# A nanobody against an Actinomycetota helix-turn-helix protein

A glutamate stands on one of the target's helices, its charged side chain right beside a run of nonpolar ones. The target is a helix-turn-helix domain-containing protein from Actinomycetota, possibly just one domain of it, and the binder is a nanobody (VHH). Every structure here is a model, and every verdict on binding comes from prediction, with nothing measured.

Target sequence: MPARFVSIADVAETLSISSRQAYGLVTSGELPAIKVGKSWRIELTELEAYIQRQYADSQARVAAGDFGDEDER

Starting nanobody: QVQLQESGGGLVQPGGSLRLSCAASGSIDDLWLMGWYRQVPGKERELVATIFISGRTNFADSARGRFTISRGNAKNTVYLQMNNLKPEDTAVYYCWSVAYSGGLKKTWGQGTQVTVSS

A model of the two together, with the target as the first chain:
Amino acid sequence: MPARFVSIADVAETLSISSRQAYGLVTSGELPAIKVGKSWRIELTELEAYIQRQYADSQARVAAGDFGDEDER
Amino acid sequence: QVQLQESGGGLVQPGGSLRLSCAASGSIDDLWLMGWYRQVPGKERELVATIFISGRTNFADSARGRFTISRGNAKNTVYLQMNNLKPEDTAVYYCWSVAYSGGLKKTWGQGTQVTVSS
Repeated sequence: MPARFVSIADVAETLSISSRQAYGLVTSGELPAIKVGKSWRIELTELEAYIQRQYADSQARVAAGDFGDEDER
Repeated sequence: QVQLQESGGGLVQPGGSLRLSCAASGSIDDLWLMGWYRQVPGKERELVATIFISGRTNFADSARGRFTISRGNAKNTVYLQMNNLKPEDTAVYYCWSVAYSGGLKKTWGQGTQVTVSS
């Protein structure tokens, strides 16, 4: 798949989080991104990988602690 | 533009099963993911399950172990198999898709009612 980039606003909408929270993910390095001029760009494959990691972490946490349903996100 | 059509909702007793279907049509070549949310009246929509075009799947903790999500051969239809249903699963279930079109574009279905009651 050719490289596809999305904005912080796209990330926020996709994850159903605030733009501030999405920005925090990018600046903390939890969601790898590049800065192009004044704008952050997130490759779609990195966003998919981030989502997969969050669900895997939630699954590991549930297995260790049994039955949590508000995490993650 | 993508259009989504859900089907398969209904009334079922606790412990029962339902299979929801969602068919995508229109500009589906750039679909990235599809999935299901649900909404109980008075509450915000809650993610249930997601399936990427790559085939990878994700589930909310409340659905894990009881629900499965799959795609049809053409990858424009997804199924949510819901087993061991509980009254807490009563909600309107919405199909949802995201497609890449110079950015990410969400599309929601109109919803299908699932009621789990004795």

Numbering runs sequentially along each chain, without an antibody scheme. The glutamate is target E48, on a helix that also presents L44, L47, I51, Q52, Y55 and Q59. The site continues over target loop residues R4, F5, V6 and S16 and helical residues D10, E13 and T14.

In the starting model, the binder's CDR1 supplies D30, paired with target R4, and W32, lying against target T14, L44, L47 and E48. CDR2 follows the helix from target E48 to Y55, while framework residues L47 and R64 meet target Y55 and Q59, respectively. CDR3 reaches the target's N-terminal stretch through Y100, L104 and K106.

Each variant is built on the reference, meaning the best design so far, and is compared with it. Substitutions are always in the binder.

## The aromatic contacts and their neighbors

F52Y with Y100F underperforms in silico. In the reference, F52 rests on target E48 and I51. Y100 lies against target R4, V6 and L44 and hydrogen-bonds to the backbone of target F5. The variant adds a hydroxyl to one ring and removes it from the other, and it cannot be placed on the target with confidence. Losing the hydroxyl's bond to F5 is a plausible cost, but the two changes cannot be separated.

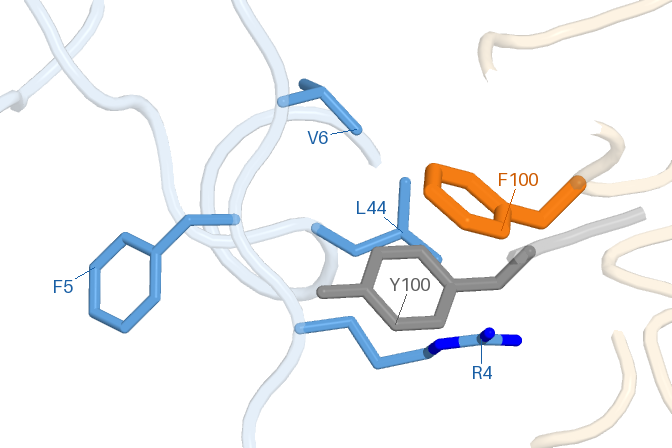
Y100F beside target R4, F5, V6 and L44, with the old side chain gray, the new one orange and the target's residues blue. Each close-up shows one of several predicted models, with close polar atoms joined by dashes; the description keeps to bonds found in a majority of the models.

For N58E with F59Y, the predicted effect is negative. N58 hydrogen-bonds to target Q52 and leans on target Y55, which F59 only grazes. Glutamate is longer than asparagine, carries a charge and cannot donate a hydrogen bond, so it may fit this spot poorly. No reliable complex emerges to check that idea.

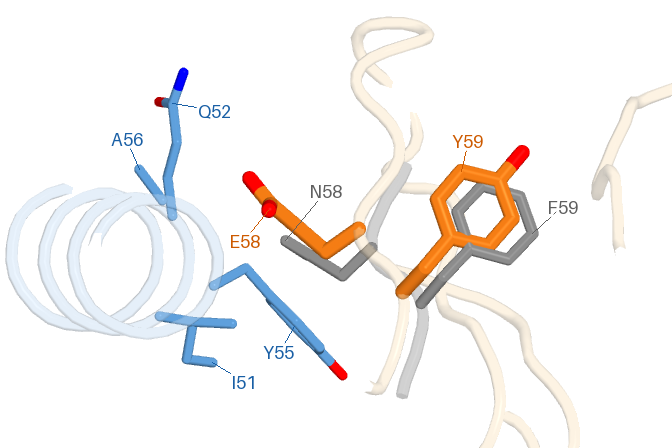
N58E and F59Y near target I51, Q52, Y55 and A56.

The pair F52L and G103P is computed to be unfavorable. Leucine keeps position 52 nonpolar but gives up the flat ring that covers target E48 and I51. G103 hardly meets target D10, though a proline there would restrict the CDR3 backbone. Either could explain why the binding mode becomes uncertain.

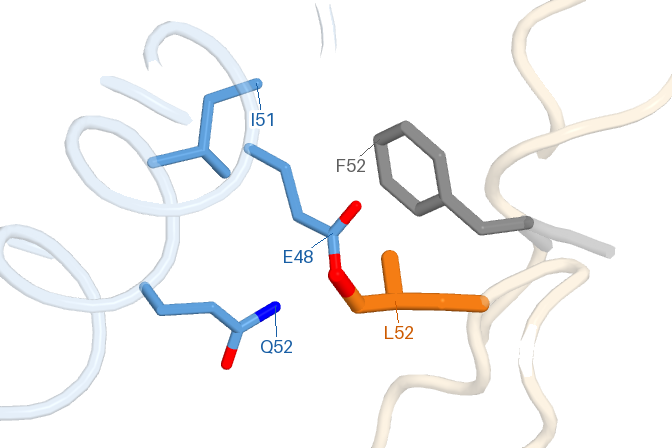
F52L next to target E48, I51 and Q52.

A variant carrying W32H and Y100S also underperforms in silico. W32 and Y100 both reach target L44, and between them they cover much of the surface around it. Histidine and serine are smaller and more polar, so they probably leave that surface exposed. The modelling settles on no dependable arrangement.

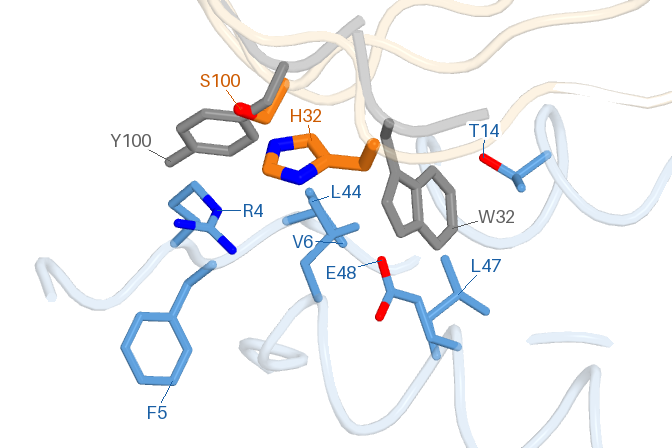
W32H and Y100S with target R4, F5, V6, T14, L44, L47 and E48.

Combining D30L with F52L has a negative predicted effect. Leucine cannot reproduce the salt bridge from D30 to target R4, and the ring over target E48 and I51 is removed at the same time. With the variant's position on the target unresolved, neither loss can be singled out.

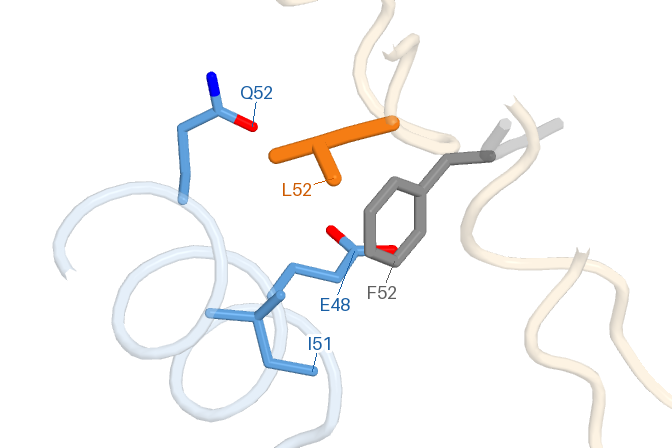
F52L, from the variant that includes D30L, against target E48, I51 and Q52.

F52L together with S54D is computed to be unfavorable, so the starting design remains the reference. S54 hydrogen-bonds to target E48, and aspartate would replace that partner with a second negative charge. Repulsion is a reasonable guess, although there is no trustworthy model of the complex, and F52L is common to this variant and two earlier ones that fall short.

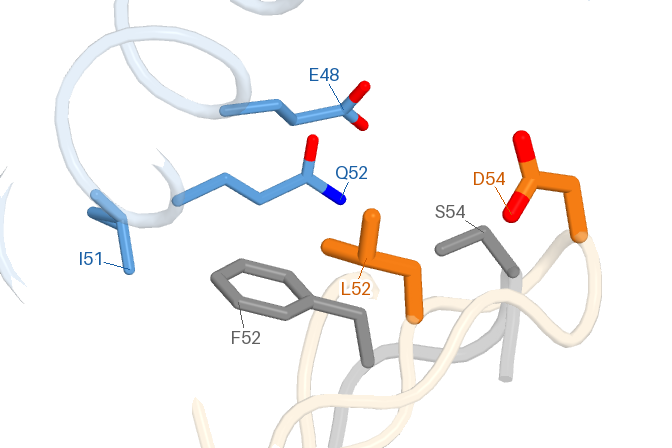
F52L and S54D facing target E48, I51 and Q52.

## CDR2 along the target helix

I53D, made alone, outperforms the reference in silico by a wide margin and is carried forward. The isoleucine has no consistent contact with the target, whereas the aspartate forms a salt bridge with target R4, which binder D30 also engages. Farther away, binder K106 gains a hydrogen bond to target S16. D53 does sit close to the like charge of target E48, but the new ion pair appears to outweigh that penalty.

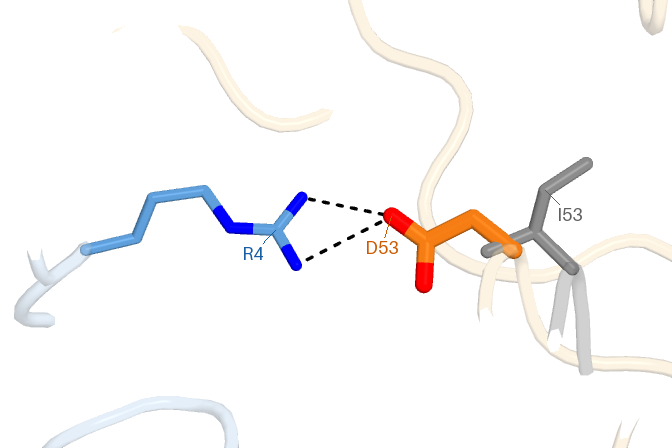
I53D and target R4.

With N58V and G102S, the predicted effect is strongly negative. Valine cannot make the hydrogen bond from N58 to target Q52, though it could still lean on target Y55. G102 only brushes target F5, but glycine allows backbone shapes that serine adopts less easily. The variant has no credible docking, and the cause could lie in either loop.

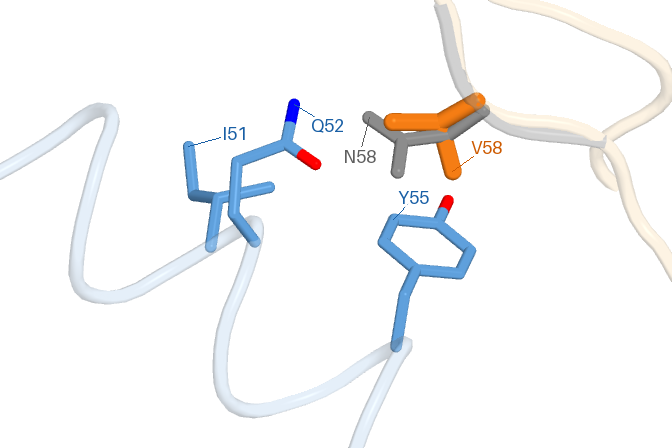
N58V near target I51, Q52 and Y55, with the variant laid onto the earlier design's pose.

F52Q plus N58I is computed to be highly unfavorable. A flexible polar amide replaces the ring on target E48 and I51, and a branched hydrocarbon replaces the amide at target Q52 and Y55. Two CDR2 contacts with the same helix change at once, which may be why no convincing complex is found.

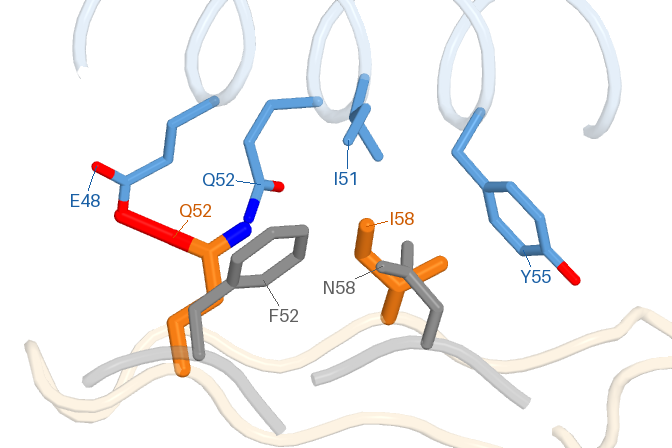
N58I and F52Q along target E48, I51, Q52 and Y55.

The predicted effect of R56N with T57K is positive, and this variant becomes the reference. R56 simply lies against target Q52, while the shorter N56 hydrogen-bonds to target E48, joining binder S54 there. K57, like the threonine before it, has only glancing contact with target Q52, and the bond from binder K106 to target S16 drops out. The extra partner for E48 is the likeliest source of the gain, but neither substitution is tried alone.

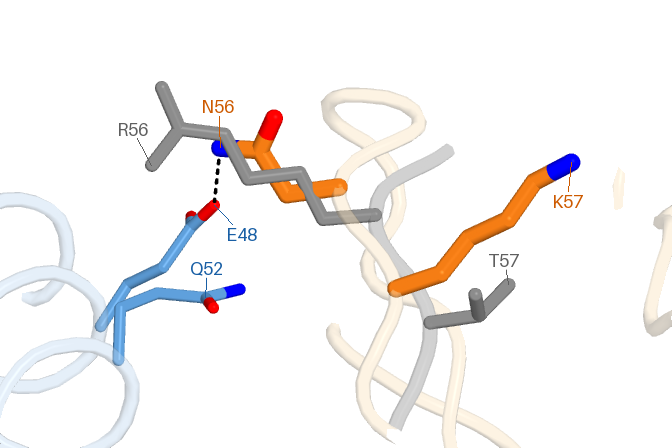
R56N and T57K beside target E48 and Q52.

On its own, F52R underperforms badly in silico. An arginine might seem a natural partner for target E48, but the phenylalanine also covers target I51, and without it the binder loses any well-defined placement. This single change suggests that the spot needs nonpolar coverage more than a countercharge.

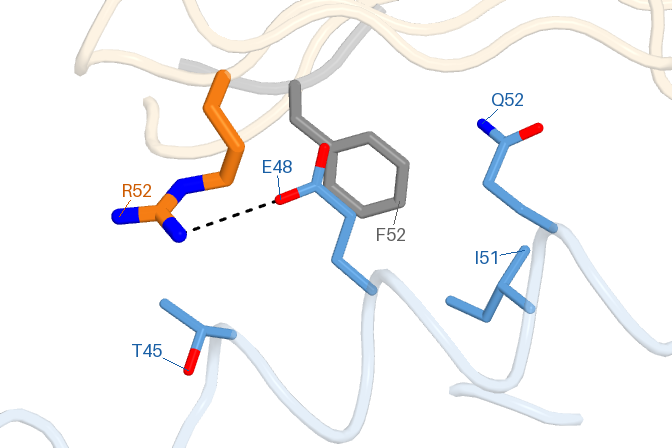
F52R among target T45, E48, I51 and Q52.

I28T with N58V is computed to be favorable, and both pass into the reference. Neither isoleucine nor threonine at position 28 holds a steady contact with the target. By this stage N58 only leans on target Y55, with no hydrogen bond to target Q52, and valine fits against both. Binder D61 now meets target Q59, binder R64 hydrogen-bonds to that same glutamine, and binder K106 regains its bond to target S16.

Better packing by valine is a plausible reason, though I28T may contribute. N58V also appears in the strongly unfavorable pair with G102S, so that result may reflect the serine, or the earlier reference in which N58 still had a hydrogen bond to lose.

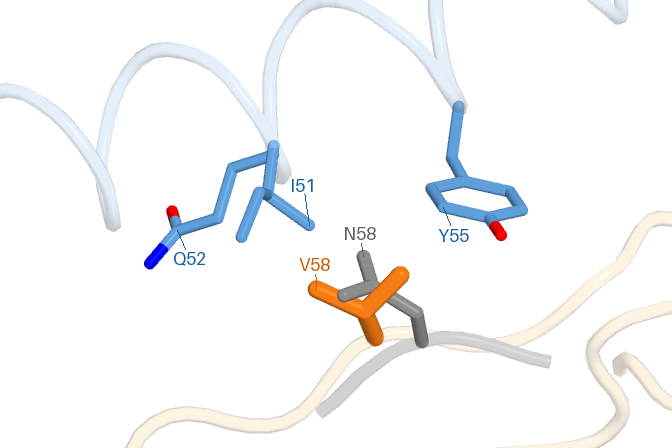
N58V against target I51, Q52 and Y55.

S54Y has a large negative predicted effect. The small serine hydrogen-bonds to target E48, whereas the tyrosine gives up that bond and rests on M1 at the target's N-terminus. Contact with a chain end, which is often mobile, seems a poor trade for a polar bond in the middle of the site.

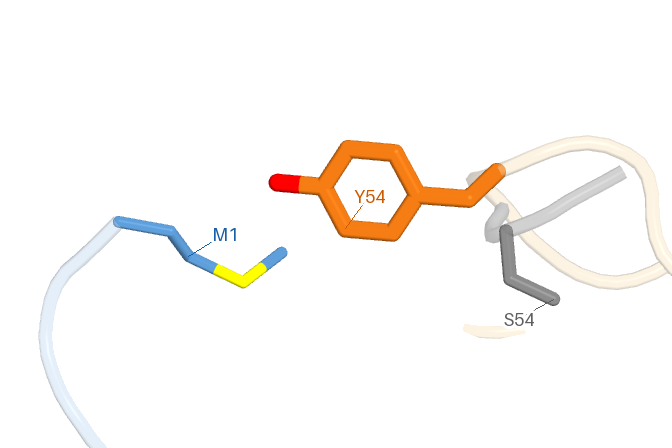
S54Y and target M1, with the old binder laid onto the new pose.

## The surface around target L44 and I51

Together, Y100M and G102E are computed to be very unfavorable. Methionine keeps the contact with target L44 but loses the tyrosine's packing on target R4 and V6 and its bond to the F5 backbone. E102 finds no regular partner, where glycine at least grazed target F5.

Binder L104 picks up target T14, but its backbone hydrogen bond to target D10 disappears. So do the bonds from binder K106 to the target E13 backbone and from binder R64 to target Q59. The spread of these losses suggests that CDR3 sits differently, through either substitution or both.

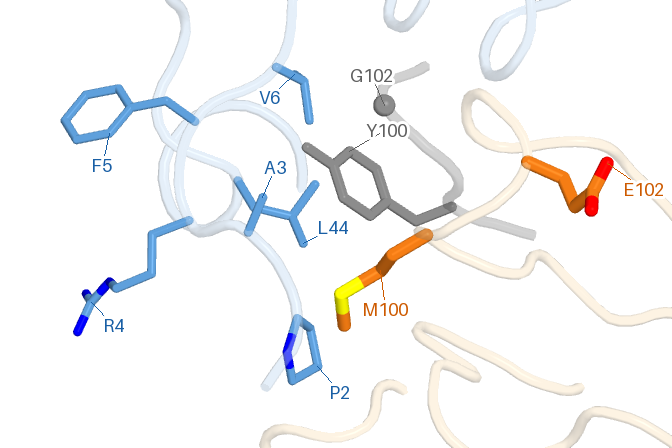
Y100M and G102E with target P2, A3, R4, F5, V6 and L44.

The single substitution W32F underperforms in silico. Phenylalanine still covers target L44, L47 and E48 but no longer reaches target T14. Binder D53 moves away from target E48 and also loses its salt bridge with target R4, while binder D61 leaves target Q59. The larger indole seems both to fill this surface and to help position the rest of the binder.

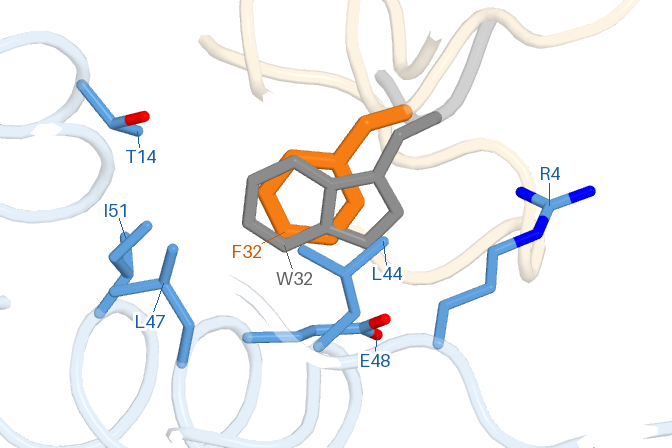
W32F amid target R4, T14, L44, L47, E48 and I51.

For F52V with V58A, the predicted effect is sharply negative. Each side chain shrinks and loses a partner: V52 keeps target E48 but not I51, and A58 keeps target Y55 but not Q52. The backbone of binder K57 gains a hydrogen bond to target Q52, while the bond from binder R64 to target Q59 is lost. Thinner packing along the helix probably costs more than the new bond returns.

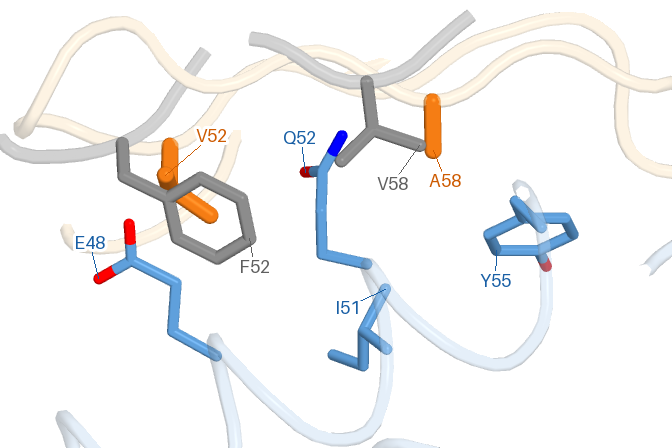
V58A and F52V along target E48, I51, Q52 and Y55.

F59Y with Y100I underperforms heavily in silico. F59 only skims target Y55, and Y59 makes a hydrogen bond to target Q59 through its own backbone. Isoleucine at position 100 retains target R4 and L44 but loses V6 and the bond to the F5 backbone. Binder D53, L104 and K106 also lose their polar links to target R4, D10 and the E13 backbone, respectively. The resemblance to the Y100M variant points toward position 100, without isolating it.

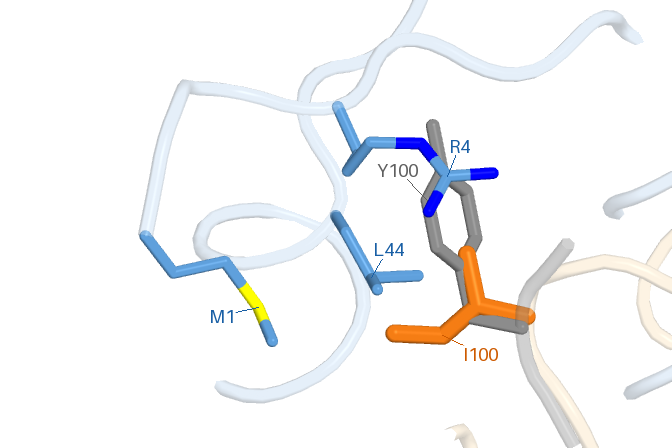
Y100I near target M1, R4 and L44, with the old binder laid onto the new pose.

## The whole interface

The best design carries I28T, I53D, R56N, T57K and N58V. It outperforms the starting nanobody by a wide margin in silico, and its predicted interface is moderately confident.

Final nanobody: QVQLQESGGGLVQPGGSLRLSCAASGSTDDLWLMGWYRQVPGKERELVATIFDSGNKVFADSARGRFTISRGNAKNTVYLQMNNLKPEDTAVYYCWSVAYSGGLKKTWGQGTQVTVSS

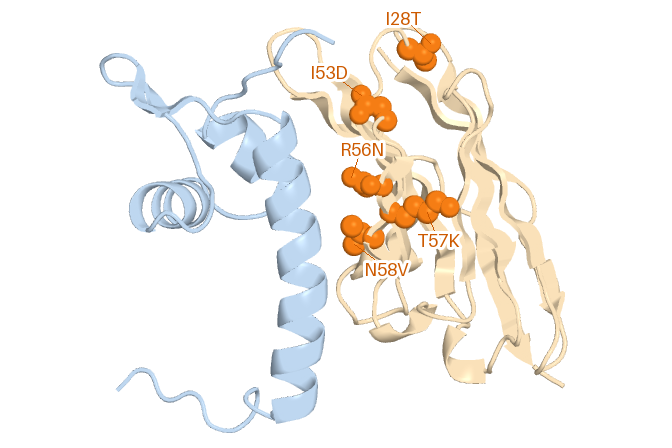
The whole final complex, with the target pale blue, the binder pale orange and the side chains that differ from the start shown as orange spheres.

The predictions favor three large aromatic side chains on the binder: tryptophan at 32 across target T14, L44, L47 and E48, phenylalanine at 52 over target E48 and I51, and tyrosine at 100 against target R4, V6 and L44, with its hydroxyl on the F5 backbone. Every variant that replaces one is predicted to be worse, although only W32F and F52R test this singly.

Around these rings, the models favor acidic residues at binder positions 30 and 53 for target R4, with D53 the clearest single gain. Target E48 is best served by small neutral hydrogen-bond donors, S54 and N56. Valine at binder position 58 suits target Q52 and Y55 in the final context. At the edges, binder D61 and R64 hold target Q59, and binder L104 and K106 tie CDR3 to target D10, E13 and S16.

The predictions argue against shrinking the aromatic residues, putting arginine at 52 or placing a bulky ring at 54. More tentatively, since these changes only come in pairs, they also discourage an acid at 54 or 58, the loss of D30, and replacing the CDR3 glycines at 102 and 103.